Student: The target is a PX domain-containing protein from Rhabditida, possibly just one domain of it: MFSAIDKCILQVYLIKVCIDAYTWTVERRYREFEAFDLKRFEDRKKSFLPPKKLVGNMDPEFLNERRIELEKYIRAVVELDLWLQKKRKRYSLPMLIARFLDFHEYVS

The starting binder is a nanobody, numbered sequentially along its chain: QVQLQESGGGLVQPGGSLRLSCAASGTTFDYNILGWYRQAPGKERELVASISSPDEIGYAESVEGRFTISRDNVKNTLYLQMNSLKPEDTAMYYCRDLINNSWGQGTQVTVSS

How does it sit?

Tutor: Every structure and outcome here is a computed prediction, not a measurement. The binder's Ile33 and Ile99 cover a hydrophobic patch of the target formed by Phe41, Phe48, Tyr73 and Leu80. Binder Tyr31 lies along the target's loop around Lys46, while binder Leu47 and Ser50 meet Trp83 on a target helix. Binder Tyr37 and Arg96 engage the target's Glu79, and binder Glu56, Glu61 and Glu64 pair with target Arg40, Lys89 and Lys87, respectively.

Student: How would S50N/S52Y/S53E/L98F fare against this parent sequence?

Tutor: Likely far worse, with no reliable docking predicted. In the parent, the binder's Ser50 rests against target Trp83, Ser52 and Leu98 only brush the target, and Ser53 has no stable partner. Larger side chains may crowd the interface, but no single edit can be blamed.

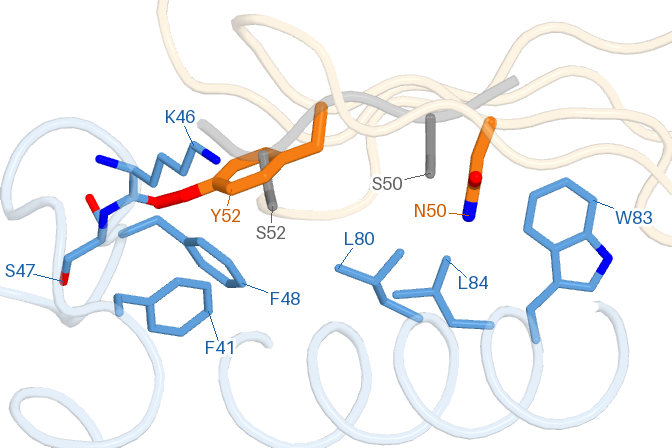
Binder edits S52Y and S50N near target Phe41, Phe48, Leu80 and Trp83, with old side chains gray, new ones orange and target residues blue. Here and below, any dashes link polar atoms that lie close in one sampled model; only those that persist from model to model count as bonds in the text.

Student: Does S52T/D55S make it a weaker binder?

Tutor: No, it is predicted to be stronger. In CDR2, Thr52 settles against the target's Phe41 and Phe48, which serine only grazed. Binder Asp55 sat near the like-charged target Asp43, whereas Ser55 hydrogen-bonds to it, as Ser53 now does too. An added methyl group and relieved repulsion plausibly both help. This becomes the parent sequence.

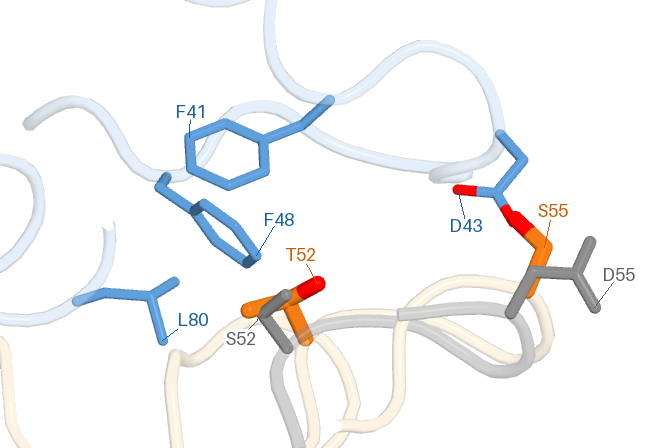
Binder edits S52T and D55S with target Phe41, Asp43 and Phe48.

Student: In the model, does Y31V/S53V/P54L/G58Y tighten or loosen the complex?

Tutor: It loosens it greatly, leaving no dependable pose. The parent's Tyr31 lies against target Lys46, and its Ser53 hydrogen-bonds to target Asp43, which a valine side chain cannot do. Pro54 and Gly58 make only light contact, but replacing them could reshape CDR2.

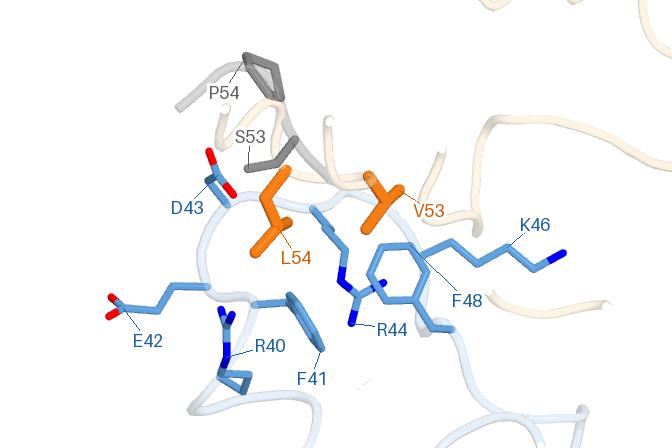
Binder edits P54L and S53V, laid onto the parent's pose, near target Glu42, Asp43 and Arg44.

Student: Does S55K/G58L/Y59V/R96Y improve on the parent sequence?

Tutor: No, predicted binding declines sharply, and the model cannot place the binder with confidence. The edits replace Ser55, which bonds to target Asp43, and Arg96, which forms a salt bridge with target Glu79. Losing these partners may matter more than changing Gly58, or Tyr59, which holds target Lys87 through its backbone.

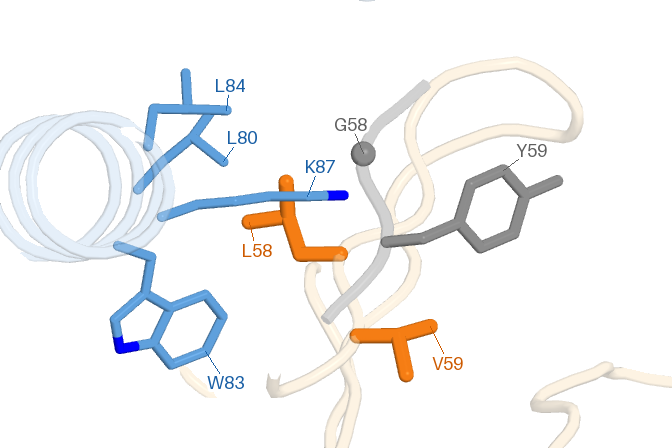
Binder edits G58L and Y59V near target Trp83, Leu84 and Lys87.

Student: Is binding impaired by L98F/I99D?

Tutor: Yes, severely in the prediction, which finds no convincing arrangement. In CDR3, Leu98 only skims the target's Ala76, but Ile99 nestles against its Phe48 and Tyr73. Burying a carboxylate among those rings would be costly, though the bulkier Phe98 may share the blame.

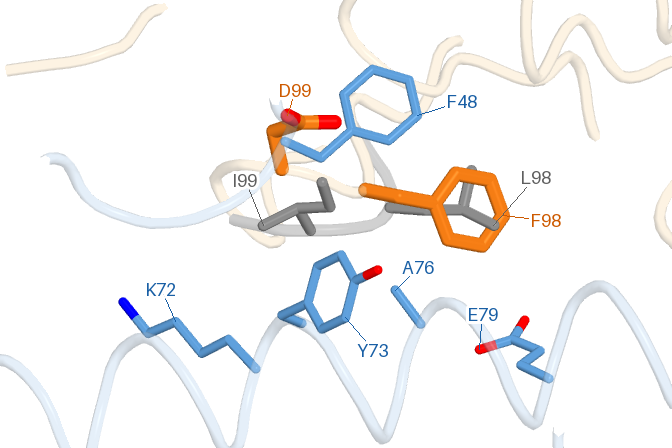
Binder edits I99D and L98F, laid onto the parent's pose, near target Phe48, Tyr73 and Ala76.

Student: Does P54R/N100H undermine what the parent sequence does well?

Tutor: Yes, it is predicted to do worse. The binder's Arg54 gains a salt bridge with target Asp43 and contact with Phe41, while His100 grazes target Lys72 just as asparagine did. However, binder Thr52 loses the target's Phe48. The new charge pair may not repay that loss, or the loss of proline's rigidity.

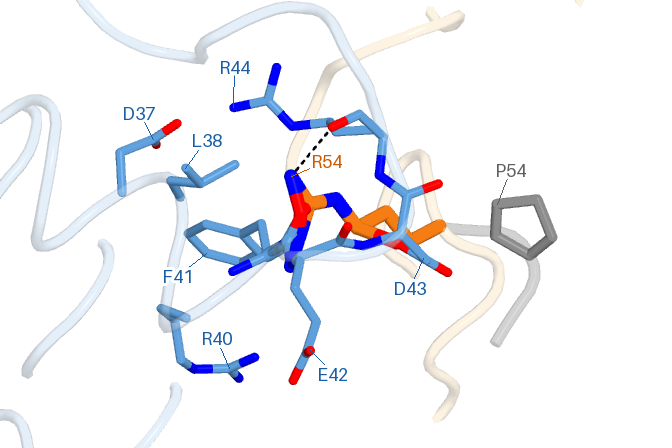
Binder edit P54R with target Phe41 and Asp43.

Student: How would the binder fare with I33H/S50K/S55G/R96Y?

Tutor: Likely much worse, with no trustworthy pose. The edits put polar histidine where Ile33 meets target Phe48, and a charge beside target Leu80 and Trp83. They also remove the side chains that bond to target Asp43 and Glu79. Any of these could be responsible.

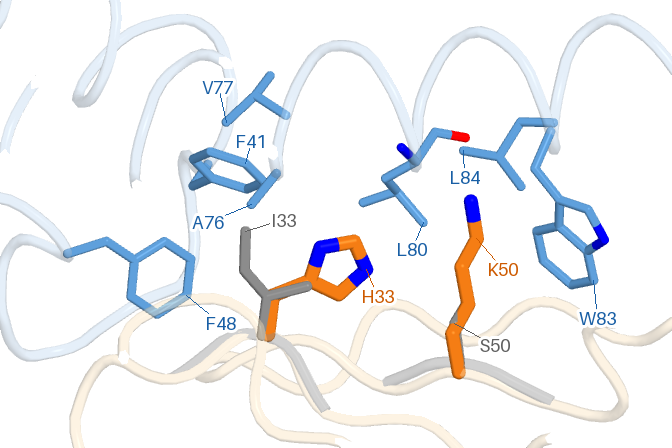
Binder edits I33H and S50K, laid onto the parent's pose, near target Phe48, Leu80 and Trp83.

Student: Is N32S/G58D a weaker binder than the parent sequence?

Tutor: No, a stronger one by prediction. Where glycine hardly reached the target, Asp58 lies against its Trp83 and Leu84 and forms a salt bridge with its Lys87. Ser32 brushes target Phe48 as asparagine did. Binder Ile33 gains contact with target Phe41, while Ser53 loses its bond to target Asp43. Asp58 seems the likelier contributor, though it is not tested alone. Both edits carry forward.

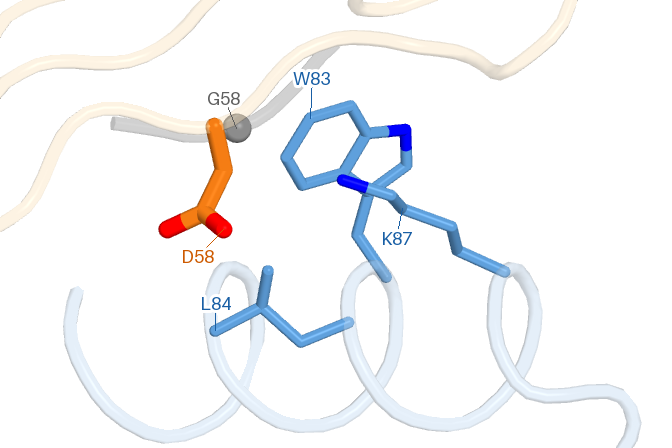
Binder edit G58D with target Trp83, Leu84 and Lys87.

Student: Does I33V/P54D/Y59R/I99L tighten or loosen the modelled complex?

Tutor: It loosens it drastically, and no clear binding mode remains. Both isoleucines sit on the hydrophobic patch around target Phe48, where even modest changes of shape might spoil the fit. Asp54 would also bring negative charge near target Asp43, and Arg59 positive charge near target Lys87, so the cause stays open.

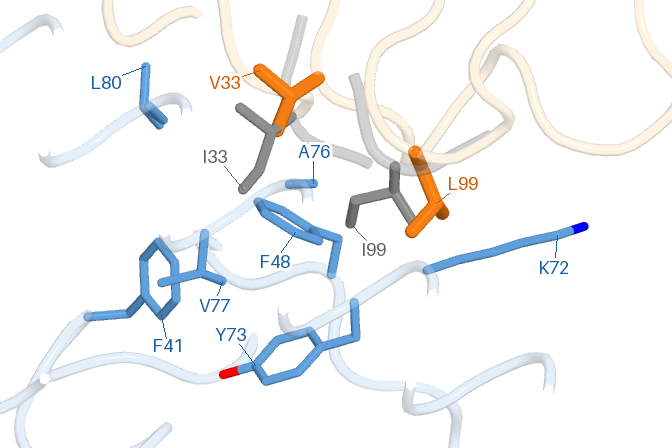
Binder edits I99L and I33V near target Phe41, Phe48 and Tyr73.

Student: Is binding improved with Y31M/S53W/Y59V/L98A?

Tutor: No, it is expected to fall steeply, and the placement becomes uncertain. The parent's Tyr31 both leans on and hydrogen-bonds to target Lys46, which methionine would struggle to match. Tryptophan may be too large where Ser53 meets target Arg44. The effects of Val59 and Ala98 cannot be separated from these.

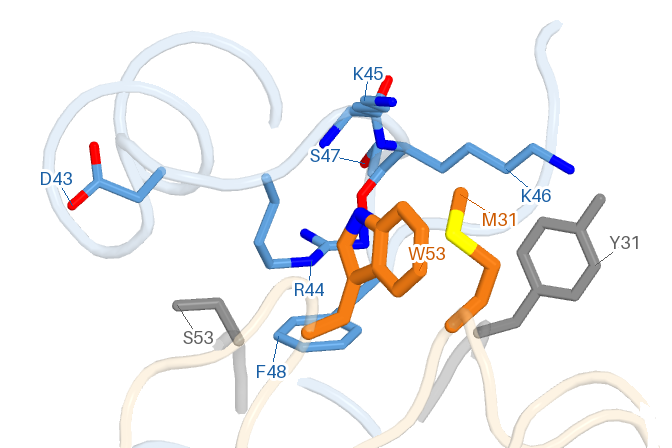
Binder edits S53W and Y31M, laid onto the parent's pose, near target Arg44 and Lys46.

Student: Does D30K/S50L impair binding?

Tutor: Yes, heavily, according to the model. Leu50 makes fuller contact with the target's Leu80 and Trp83 than serine did, but Lys30 loses aspartate's light contact with the target's Arg44 and Lys46, perhaps through repulsion. The binder's framework also loses the hydrogen bonds from Tyr37 to target Glu79 and from Leu47 to target Trp83. A local gain can accompany a poorer overall fit.

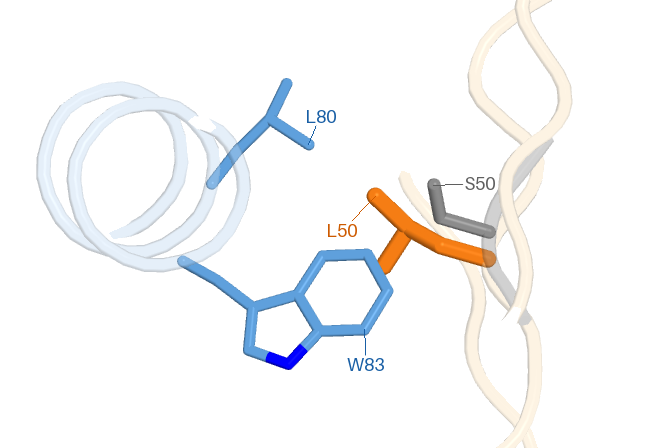
Binder edit S50L with target Leu80 and Trp83.

Student: Does S32G/S50G/D58S/R96F undermine the parent sequence?

Tutor: Yes, it is predicted to be far worse, without a settled pose. Replacing Asp58 and Arg96 removes the charges that pair with target Lys87 and Glu79. The glycines replace serines with little target contact, but may make the binder too flexible.

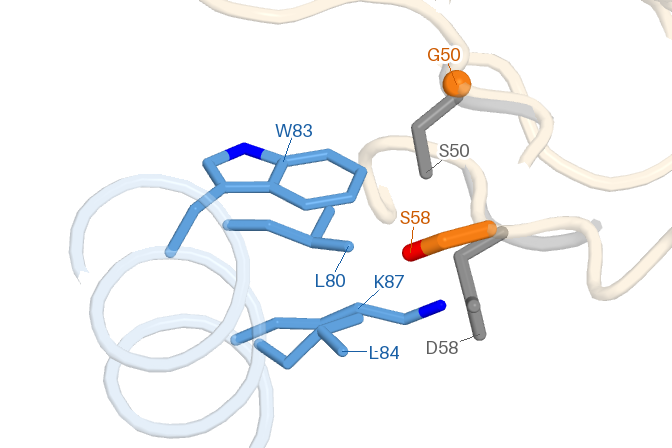
Binder edits D58S and S50G, laid onto the parent's pose, near target Trp83, Leu84 and Lys87.

Student: How would F29L/S50F/I57K/Y59Q compare?

Tutor: Likely better, so it becomes the parent sequence. Phe50 spreads over the target's Leu80, Trp83 and Leu84, a surface suited to an aromatic ring, while binder Asp58 gives up its contact with the latter two. Gln59 keeps the backbone bond to target Lys87, and binder Ser53 and Pro54 close in on target Asp43. Positions 29 and 57 have no lasting target contact before or after. No edit earns the credit alone.

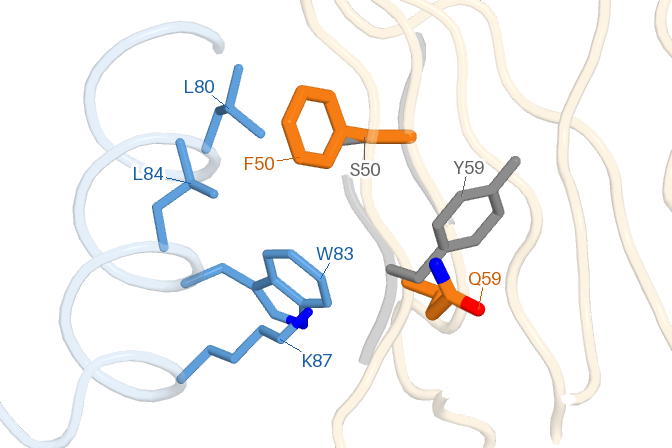
Binder edits S50F and Y59Q with target Leu80, Trp83, Leu84 and Lys87.

Student: Does R96W/N100E weaken binding?

Tutor: Yes, it is predicted to be weaker. Glu100 gains a salt bridge with target Lys72, but Trp96 finds no stable partner in place of arginine's bridge to target Glu79. The framework hydrogen bonds from binder Tyr37 and Leu47 go too. Every variant replacing Arg96 with an aromatic residue has fared worse, suggesting that its charge matters, although other edits always came along.

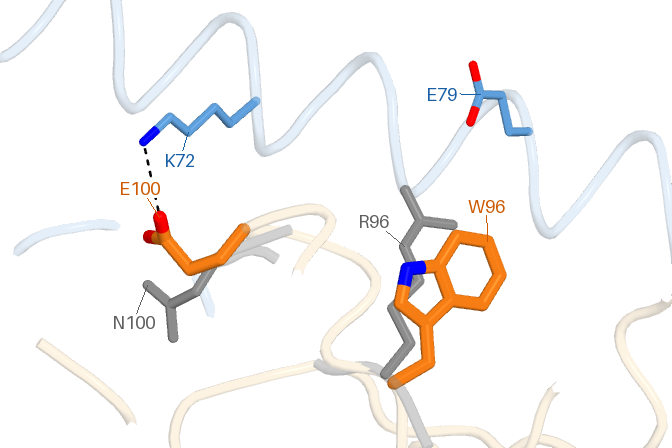
Binder edits N100E and R96W with target Lys72 and Glu79.

Student: Does D30E/I99Y tighten or loosen the complex?

Tutor: It loosens the modelled complex considerably. Tyr99 meets the same target residues as isoleucine, Phe48 and Tyr73, while Glu30 loses a faint contact with target Lys45. Binder Leu47 loses its bond to target Trp83, and binder Ser53 lets go of target Glu42 and Asp43. The larger ring may shift the binder, but the local contacts do not explain so large a drop.

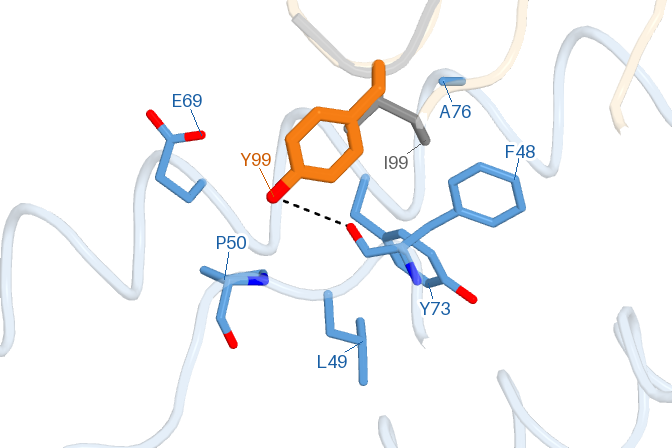
Binder edit I99Y with target Phe48 and Tyr73.

Student: Does F50S/Q59Y improve binding?

Tutor: No, predicted binding is about on a par, and the parent sequence stays. Ser50 gives up most of the ring's contact with the target helix, and Tyr59 keeps the backbone bond to target Lys87. Binder Asp30 and Thr52 gain bonds to the target's loop at Arg44, and Asp30 pairs with Lys46, while binder Ser53 and Pro54 lose contacts around target Asp43. Since both edits are reversions, Phe50 and Gln59 look dispensable together. Leu29 or Lys57 may help indirectly, in a way the contacts do not show.

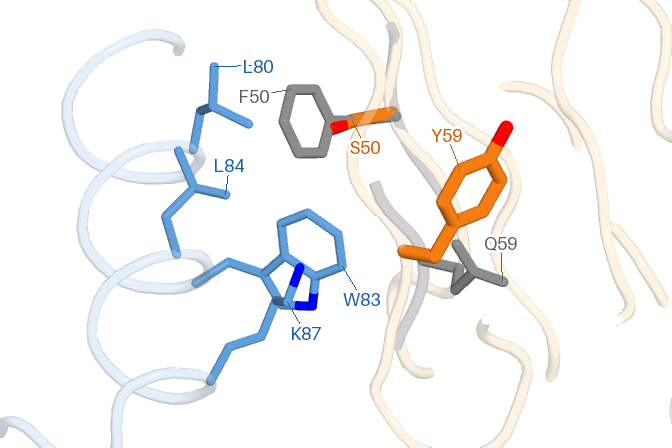
Binder edits F50S and Q59Y with target Leu80, Trp83, Leu84 and Lys87.

Student: Which design is best overall?

Tutor: The one carrying F29L/N32S/S50F/S52T/D55S/I57K/G58D/Y59Q, predicted with a confident interface to bind far better than the start: QVQLQESGGGLVQPGGSLRLSCAASGTTLDYSILGWYRQAPGKERELVAFITSPSEKDQAESVEGRFTISRDNVKNTLYLQMNSLKPEDTAMYYCRDLINNSWGQGTQVTVSS

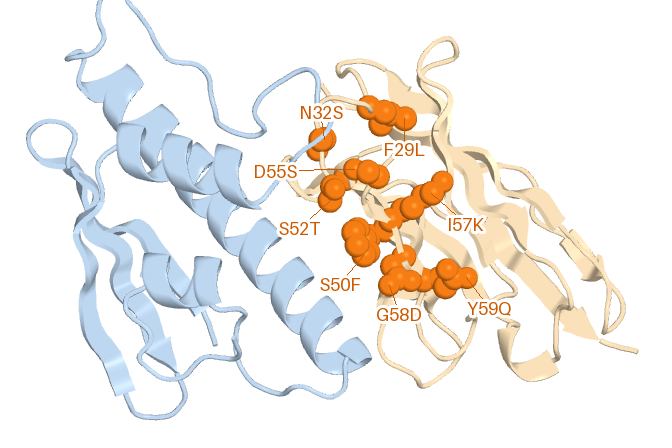
The final complex, with the target pale blue, the binder pale orange and side chains that differ from the start as orange spheres.

Student: What does this target want from a binder?

Tutor: The predictions favor compact, branched side chains over the target's Phe41, Phe48 and Tyr73, supplied by binder Ile33, Thr52 and Ile99, with Tyr31 beside target Lys46. Near target Asp43, they favor small, neutral hydrogen-bonding residues, Ser53 and Ser55, flanking Pro54. The target's Trp83 is held by binder Leu47, and accepts either phenylalanine or serine at binder position 50.

Around that core, they favor complementary polar partners: binder Arg96 and Tyr37 for target Glu79, Asp58 and Glu64 for target Lys87, Glu56 for target Arg40, and Glu61 for target Lys89.

They disfavor charge on the hydrophobic patch, acids beside target Asp43, aromatic replacements for binder Arg96, and changes to binder Asp30, though all these lessons come from combined edits. A new salt bridge or larger contact does not seem worth having when it costs the existing hold on the target.